# A nanobody against a HigB family toxin

The target is a bacterial HigB family toxin from a type II toxin-antitoxin system.

Target sequence: MKHSTTSRFWKCYDSLPVEIRTLADKNYDLLKSDSRHPSLHFKKVGKVWSVRIGIHHRAIAIEVDDGFLWMWIGLHSEYDKLIA

Starting nanobody, numbered sequentially along the chain: EVQLVESGGGLVQPGGSLTLSCAASGSTGLIPEMAWYRQAPGKKRELVAGILFFGFPDYMDSVKGRFTISRDNAKNSVYLQMNSLRAEDTAVYYCAAEYLERRNRVSTYWGQGTLVTVSS

Co-folded model of the target and the binder:
Amino acid sequence: MKHSTTSRFWKCYDSLPVEIRTLADKNYDLLKSDSRHPSLHFKKVGKVWSVRIGIHHRAIAIEVDDGFLWMWIGLHSEYDKLIA
Amino acid sequence: EVQLVESGGGLVQPGGSLTLSCAASGSTGLIPEMAWYRQAPGKKRELVAGILFFGFPDYMDSVKGRFTISRDNAKNSVYLQMNSLRAEDTAVYYCAAEYLERRNRVSTYWGQGTLVTVSS
């Protein structure tokens, strides 16, 4: 299972507080080792997949041939507008 | 062999409007993000606006409120509505698309560019 990132993902990531970037890195490592870990809430929502980054943040990917392409990370409130 | 074809550039007076269009061909897959960049003479190419296949437009600060990016996934096309144009918006505008190629490599494909000139 491979994970890739877009330029847009890194722009979003760079705008986050350092604490959230650290948690995102930790959750990425956890996702690679145990994608079913309960704290991740890694799940498909419509055409995208989402993962939880603490209480207030989410990241979004699409499924591709060899794994996932991560395109966005940001506030849960903005995520809710996307998936509505 | 993805090809991007831009259109809609031209000469316009300050305060005027233009709509840029870009169509992607040669690929049948989902294009995760499409974007517009611009490059003025002697300047670095800069991101103007981008949009993911499910929305989420993003803009450089100087164009917020004046430019609107949109896309039509059925046509694999992206559009930039430019309003309230200023001399500073003069540049060659490039369409870009990000694709995931084999072996999880992300590739960026570029159009040839379309010139926008804002002048009295």

All structures and outcomes here are computed predictions, and none has been tested by experiment.

## The CDR2 loop

Problem: Does mutating binder phenylalanine 54 to isoleucine leave predicted binding unchanged?

Solution: No, predicted binding goes up. Phe54 lies against target Val48, Ile60, Met71 and Leu82, whereas Ile54 keeps only Met71. Binder Pro32 also loses target Met71, and binder Phe56 loses target Glu78. A smaller nonpolar side chain may fit more easily, but the contacts do not explain the gain. This design becomes the parent sequence, on which further mutations are made.

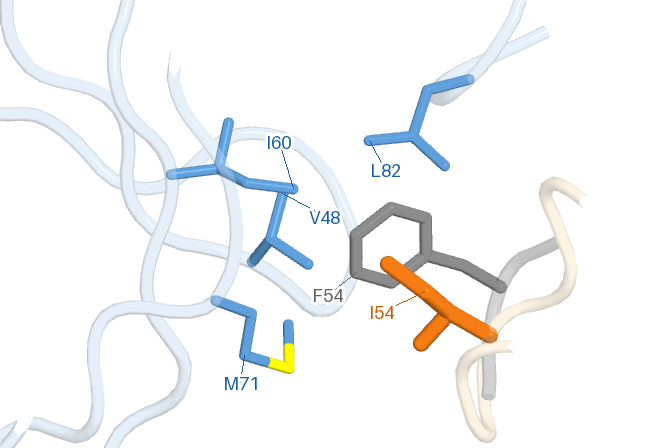
Phenylalanine 54 (gray) to isoleucine (orange), with target Val48, Ile60, Met71 and Leu82 in blue. Dashes in these pictures mark polar contacts in a single prediction; only those that persist from model to model count as bonds in the text.

Problem: Would mutating binder leucine 52 to lysine give better or worse predicted binding than the parent sequence?

Solution: Far worse. Leu52 rests against target Arg8, and with lysine the binder has no reliable placement. A positive charge beside that arginine is probably repelled.

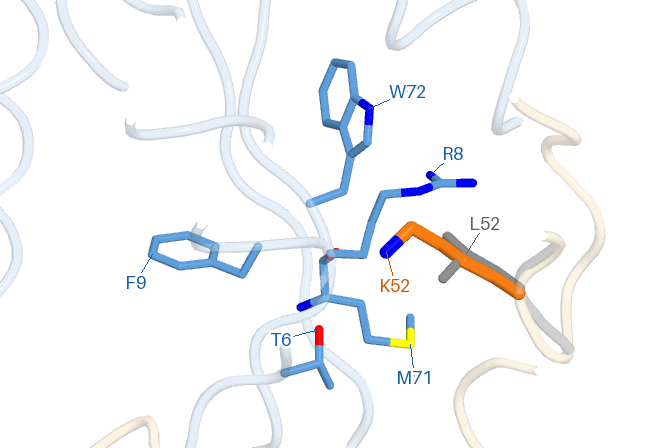
Leucine 52 to lysine, overlaid on the earlier pose, with target Thr6, Arg8, Phe9, Met71 and Trp72.

## Position 103 in CDR3

Problem: Is binder arginine 103 to glutamate a gain, a loss or neutral for predicted binding?

Solution: Neutral. Neither residue keeps a steady contact with the target, which may be why reversing the charge matters so little. The parent sequence keeps Arg103.

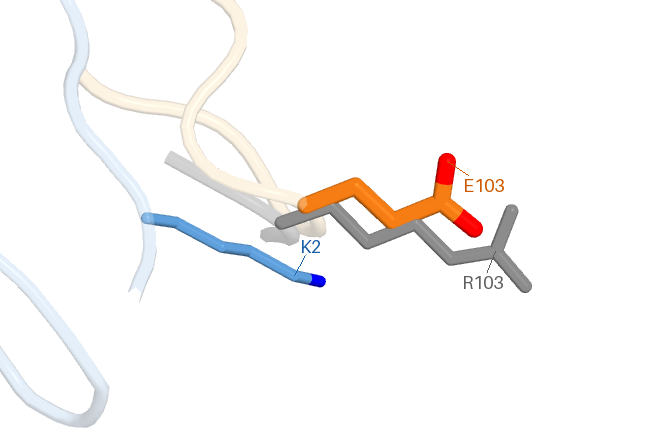
Arginine 103 to glutamate, with target Lys2.

## CDR2 and the target's helices

Problem: Is predicted binding better, worse or the same after mutating binder phenylalanine 56 to leucine?

Solution: Worse. Leu56 still touches target Trp72 and Leu82, but the backbone hydrogen bond from Phe56 to target Arg8 is gone, and binder Glu98 loses its packing against target Ser7. The larger ring may hold the loop where that bond can form.

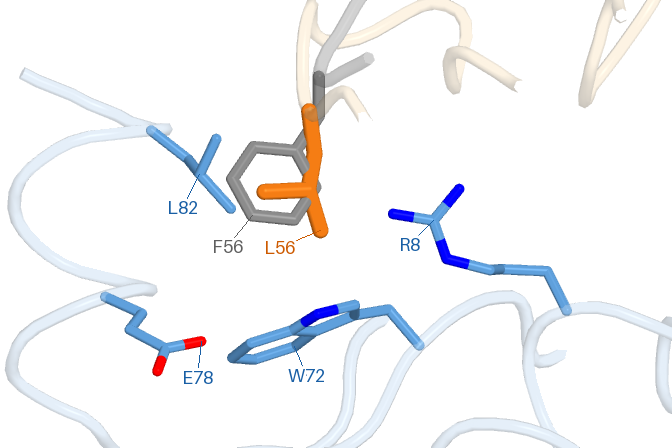
Phenylalanine 56 to leucine, with target Arg8, Trp72, Glu78 and Leu82.

Problem: Does mutating binder leucine 52 to histidine leave modelled binding unchanged?

Solution: No, modelled binding drops sharply. Leucine sits against target Arg8, while the histidine design cannot be placed with confidence. Histidine is usually uncharged, so taken with the lysine result, this suggests a need for leucine's nonpolar surface and shape that goes beyond avoiding positive charge.

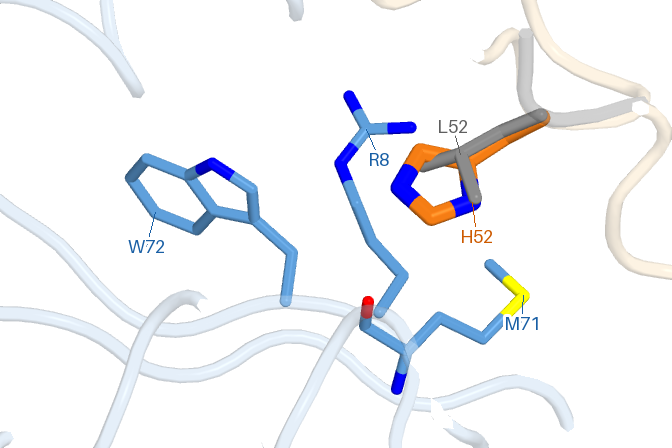
Leucine 52 to histidine, with target Arg8, Met71 and Trp72.

Problem: After mutating binder aspartate 58 to tryptophan, would the design be expected to bind the target better or worse than the parent sequence?

Solution: Worse than the parent sequence. Asp58 forms a salt bridge with target Lys11. Tryptophan lies against target Arg8 and Lys11, but that packing apparently cannot replace the attraction between opposite charges.

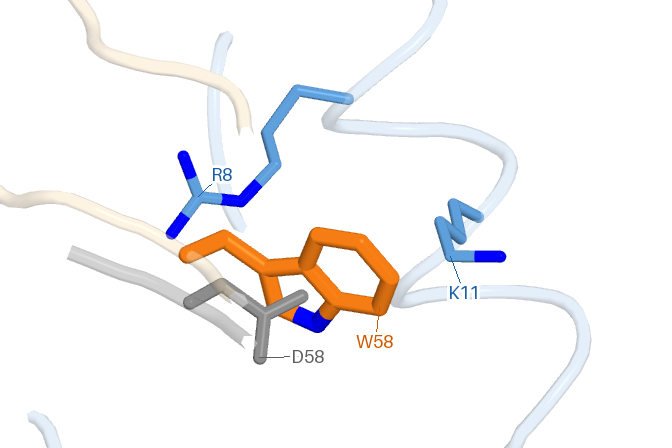
Aspartate 58 to tryptophan, with target Arg8 and Lys11.

## CDR1, CDR2 and the target's strands

Problem: For predicted binding, does binder isoleucine 54 to asparagine count as a gain, a loss or neutral?

Solution: A large loss. Ile54 touches target Met71, and with asparagine no dependable binding arrangement emerges. The two residues are similar in size, so polarity is the likely cause: an amide finds few hydrogen bond partners on a greasy patch that accepts phenylalanine or isoleucine.

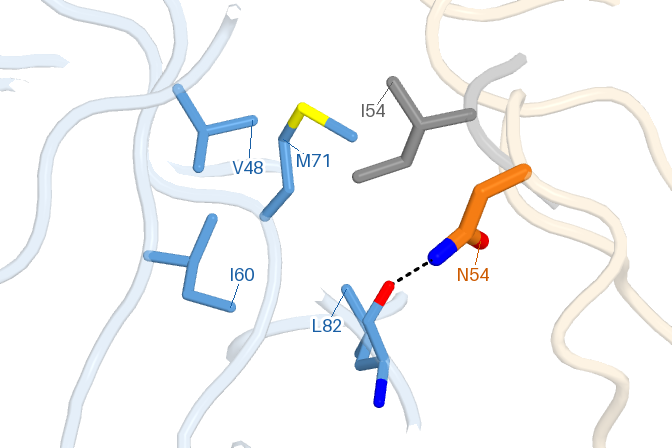
Isoleucine 54 to asparagine, with target Val48, Ile60, Met71 and Leu82.

Problem: Is binder proline 32 to alanine better, worse or the same for computed binding?

Solution: About the same. Pro32, in CDR1, leans on target Leu69, while alanine only grazes target Thr6, Leu69 and Met71. The proline ring seems to contribute little, though it stays in the parent sequence.

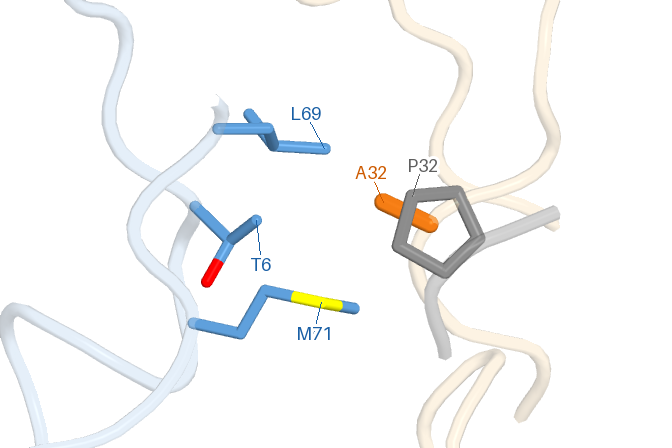
Proline 32 to alanine, with target Thr6, Leu69 and Met71.

## Around target Arg8 and Lys11

Problem: Does predicted binding stay unchanged on mutating binder glutamate 33 to arginine?

Solution: No, it falls steeply. Glu33, in CDR1, makes a salt bridge with target Arg8, and the arginine design finds no convincing position on the target. The mutation probably turns an attraction into a repulsion.

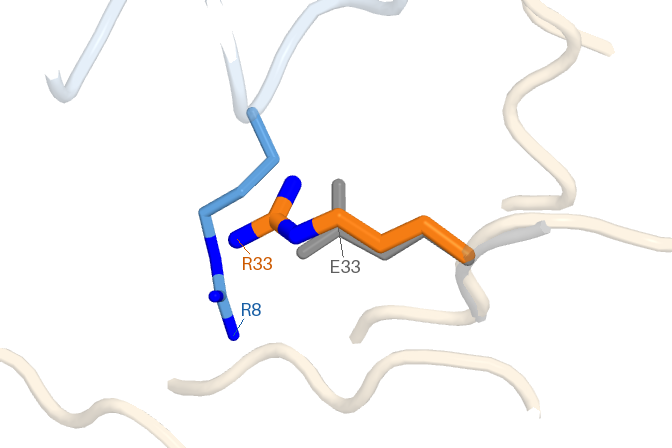
Glutamate 33 to arginine, overlaid on the earlier pose, with target Arg8.

Problem: Would mutating binder aspartate 58 to isoleucine give better or worse modelled binding than the parent sequence?

Solution: Worse. Isoleucine touches target Arg8 but gives up the salt bridge to target Lys11, which also loses contact with Leu47 in the binder's framework. As with tryptophan, nonpolar contact seems a poor substitute for the negative charge.

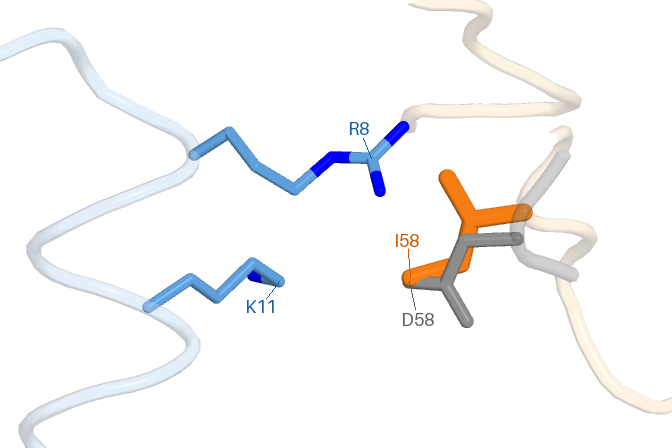
Aspartate 58 to isoleucine, with target Arg8 and Lys11.

## CDR3 and the target's first strand

Problem: Which label fits the predicted effect on binding of binder asparagine 104 to leucine: gain, loss or neutral?

Solution: Gain. Asn104 has a hydrogen bond to target Asp66 and a backbone hydrogen bond to target Ser4. Leucine keeps only the latter, but nestles against target Lys2, His3, Ser4, Asp66 and Gly67. Binder Arg103 gains a backbone hydrogen bond to target Asp66, while binder Glu98 loses packing against target Ser7. The broader contact plausibly outweighs these losses. Leu104 joins Ile54 in the parent sequence.

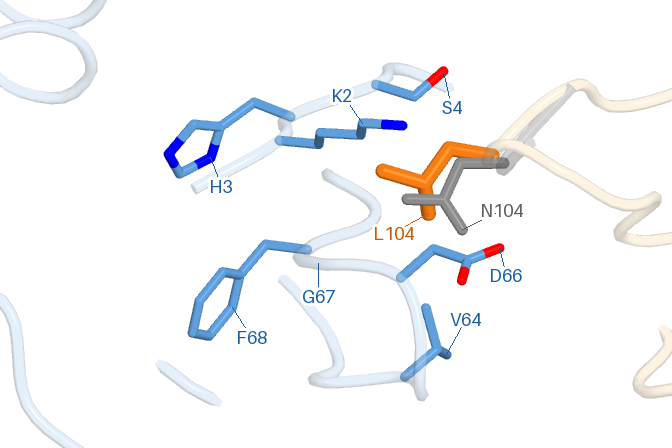
Asparagine 104 to leucine, with target residues including Lys2, His3, Ser4, Asp66 and Gly67.

Problem: Is predicted binding better, worse or the same after mutating binder leucine 104 to glycine?

Solution: Worse. The backbone hydrogen bond to target Ser4 survives, but leucine's packing disappears. Binder Arg103 loses its bond to target Asp66, and binder Ile54 and Glu98 lose contact with target Met71 and Thr6, respectively. This suggests that the leucine side chain itself helps seat the binder.

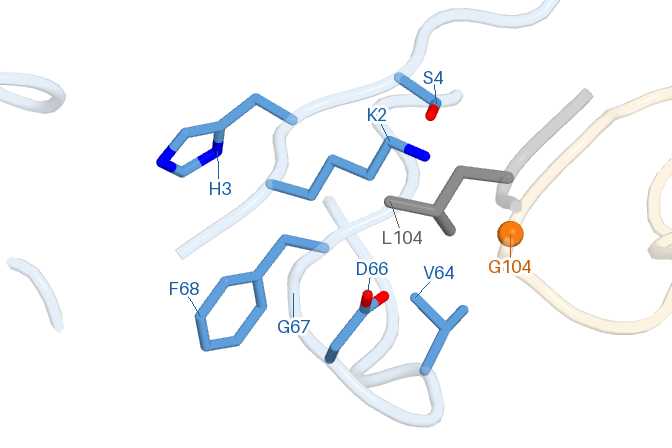
Leucine 104 to glycine, with target residues including Lys2, His3, Ser4, Asp66 and Gly67.

## Position 58 in CDR2

Problem: With Leu104 now in the binder, does mutating its aspartate 58 to isoleucine leave predicted binding unchanged?

Solution: No, predicted binding goes down. Again the salt bridge to target Lys11 is traded for contact with target Arg8. Binder Glu98 gains packing against target Ser7, but binder Phe53 and Phe56 part from target Met71 and Ile83, respectively. The charge pair appears to matter with either version of CDR3.

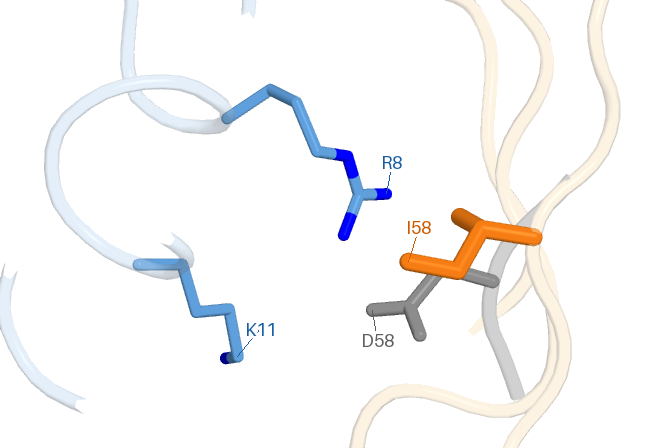
Aspartate 58 to isoleucine, with target Arg8 and Lys11.

Problem: After mutating binder aspartate 58 to proline, is the design predicted to bind the target better or worse than the parent sequence?

Solution: Far worse than the parent sequence. The salt bridge to target Lys11 goes, and proline holds no lasting target contact. Although binder Glu98 gains packing against target Ser7, binder Phe56 loses its backbone hydrogen bond to target Arg8 and its contact with target Ile83. Beyond removing the charge, proline's constrained backbone may distort CDR2.

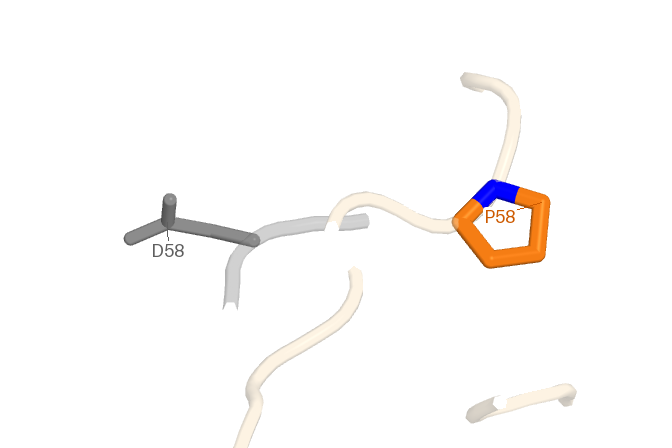
Aspartate 58 to proline, with the earlier binder overlaid on the new pose and no target residue near enough to draw.

## Around target Ile62 and Val64

Problem: Is binder leucine 100 to tryptophan a gain, a loss or neutral for modelled binding?

Solution: A loss. Leu100, in CDR3, touches target Val64. Tryptophan also reaches target Ser4 and Leu69, and binder Arg102 gains a salt bridge with target Asp65. However, binder Leu104 loses target His3 and its backbone hydrogen bond to target Ser4, and binder Phe56 loses target Ile83. The bulky ring may push CDR3 off the target's first strand, costing more than it adds.

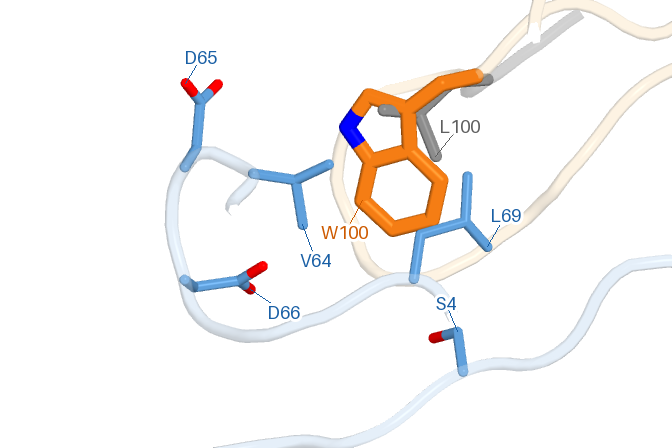
Leucine 100 to tryptophan, with target Ser4, Val64, Asp65, Asp66 and Leu69.

Problem: Is binder phenylalanine 53 to isoleucine better, worse or the same for predicted binding?

Solution: Better. Phe53, in CDR2, meets target Ile62 and Met71, while Ile53 meets only Met71. As at position 54, a compact nonpolar side chain may fit more comfortably, though the contacts alone do not account for the improvement. The mutation is kept.

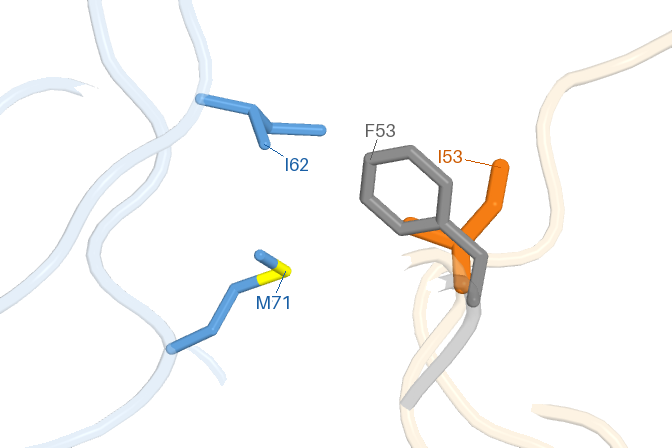
Phenylalanine 53 to isoleucine, with target Ile62 and Met71.

## The whole interface

The best design combines phenylalanine 53 to isoleucine, phenylalanine 54 to isoleucine and asparagine 104 to leucine. Its interface is modelled with confidence, and its predicted binding is far better than that of the starting nanobody.

Final sequence: EVQLVESGGGLVQPGGSLTLSCAASGSTGLIPEMAWYRQAPGKKRELVAGILIIGFPDYMDSVKGRFTISRDNAKNSVYLQMNSLRAEDTAVYYCAAEYLERRLRVSTYWGQGTLVTVSS

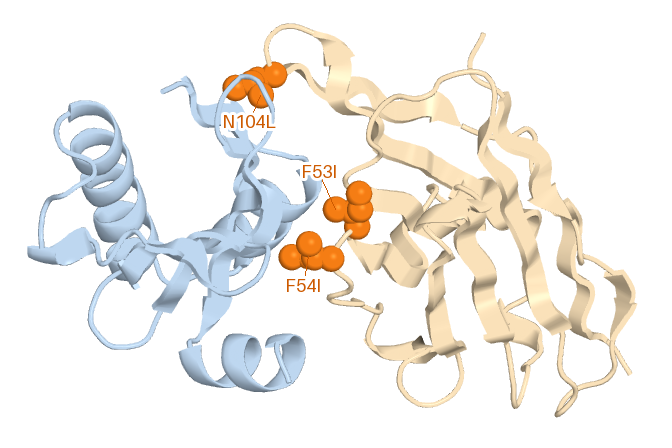
The final complex, with the target pale blue, the binder pale orange and the side chains that differ from the start as orange spheres.

The predictions favor a binder that offers nonpolar side chains around target Met71: leucine at 52, and isoleucine in preference to phenylalanine at 53 and 54. At binder position 56 they prefer phenylalanine to leucine, lying against target Trp72, Leu82 and Ile83 with a backbone hydrogen bond to target Arg8.

They also favor acidic partners for the target's basic helix, with binder Glu33 facing target Arg8 and binder Asp58 facing target Lys11. In CDR3, leucine suits position 100, beside target Val64, and position 104, along the target's first strand. Binder Glu98 forms hydrogen bonds to target Ser7, but no mutation tests its importance. Binder positions 32 and 103 each tolerate the one substitution tried.

The mutations to avoid, according to these predictions, are polar residues at binder positions 52 and 54, loss of the negative charge at 33 or 58 (especially arginine at 33 and proline at 58), tryptophan's bulk at 100, and removal of the side chain at 104.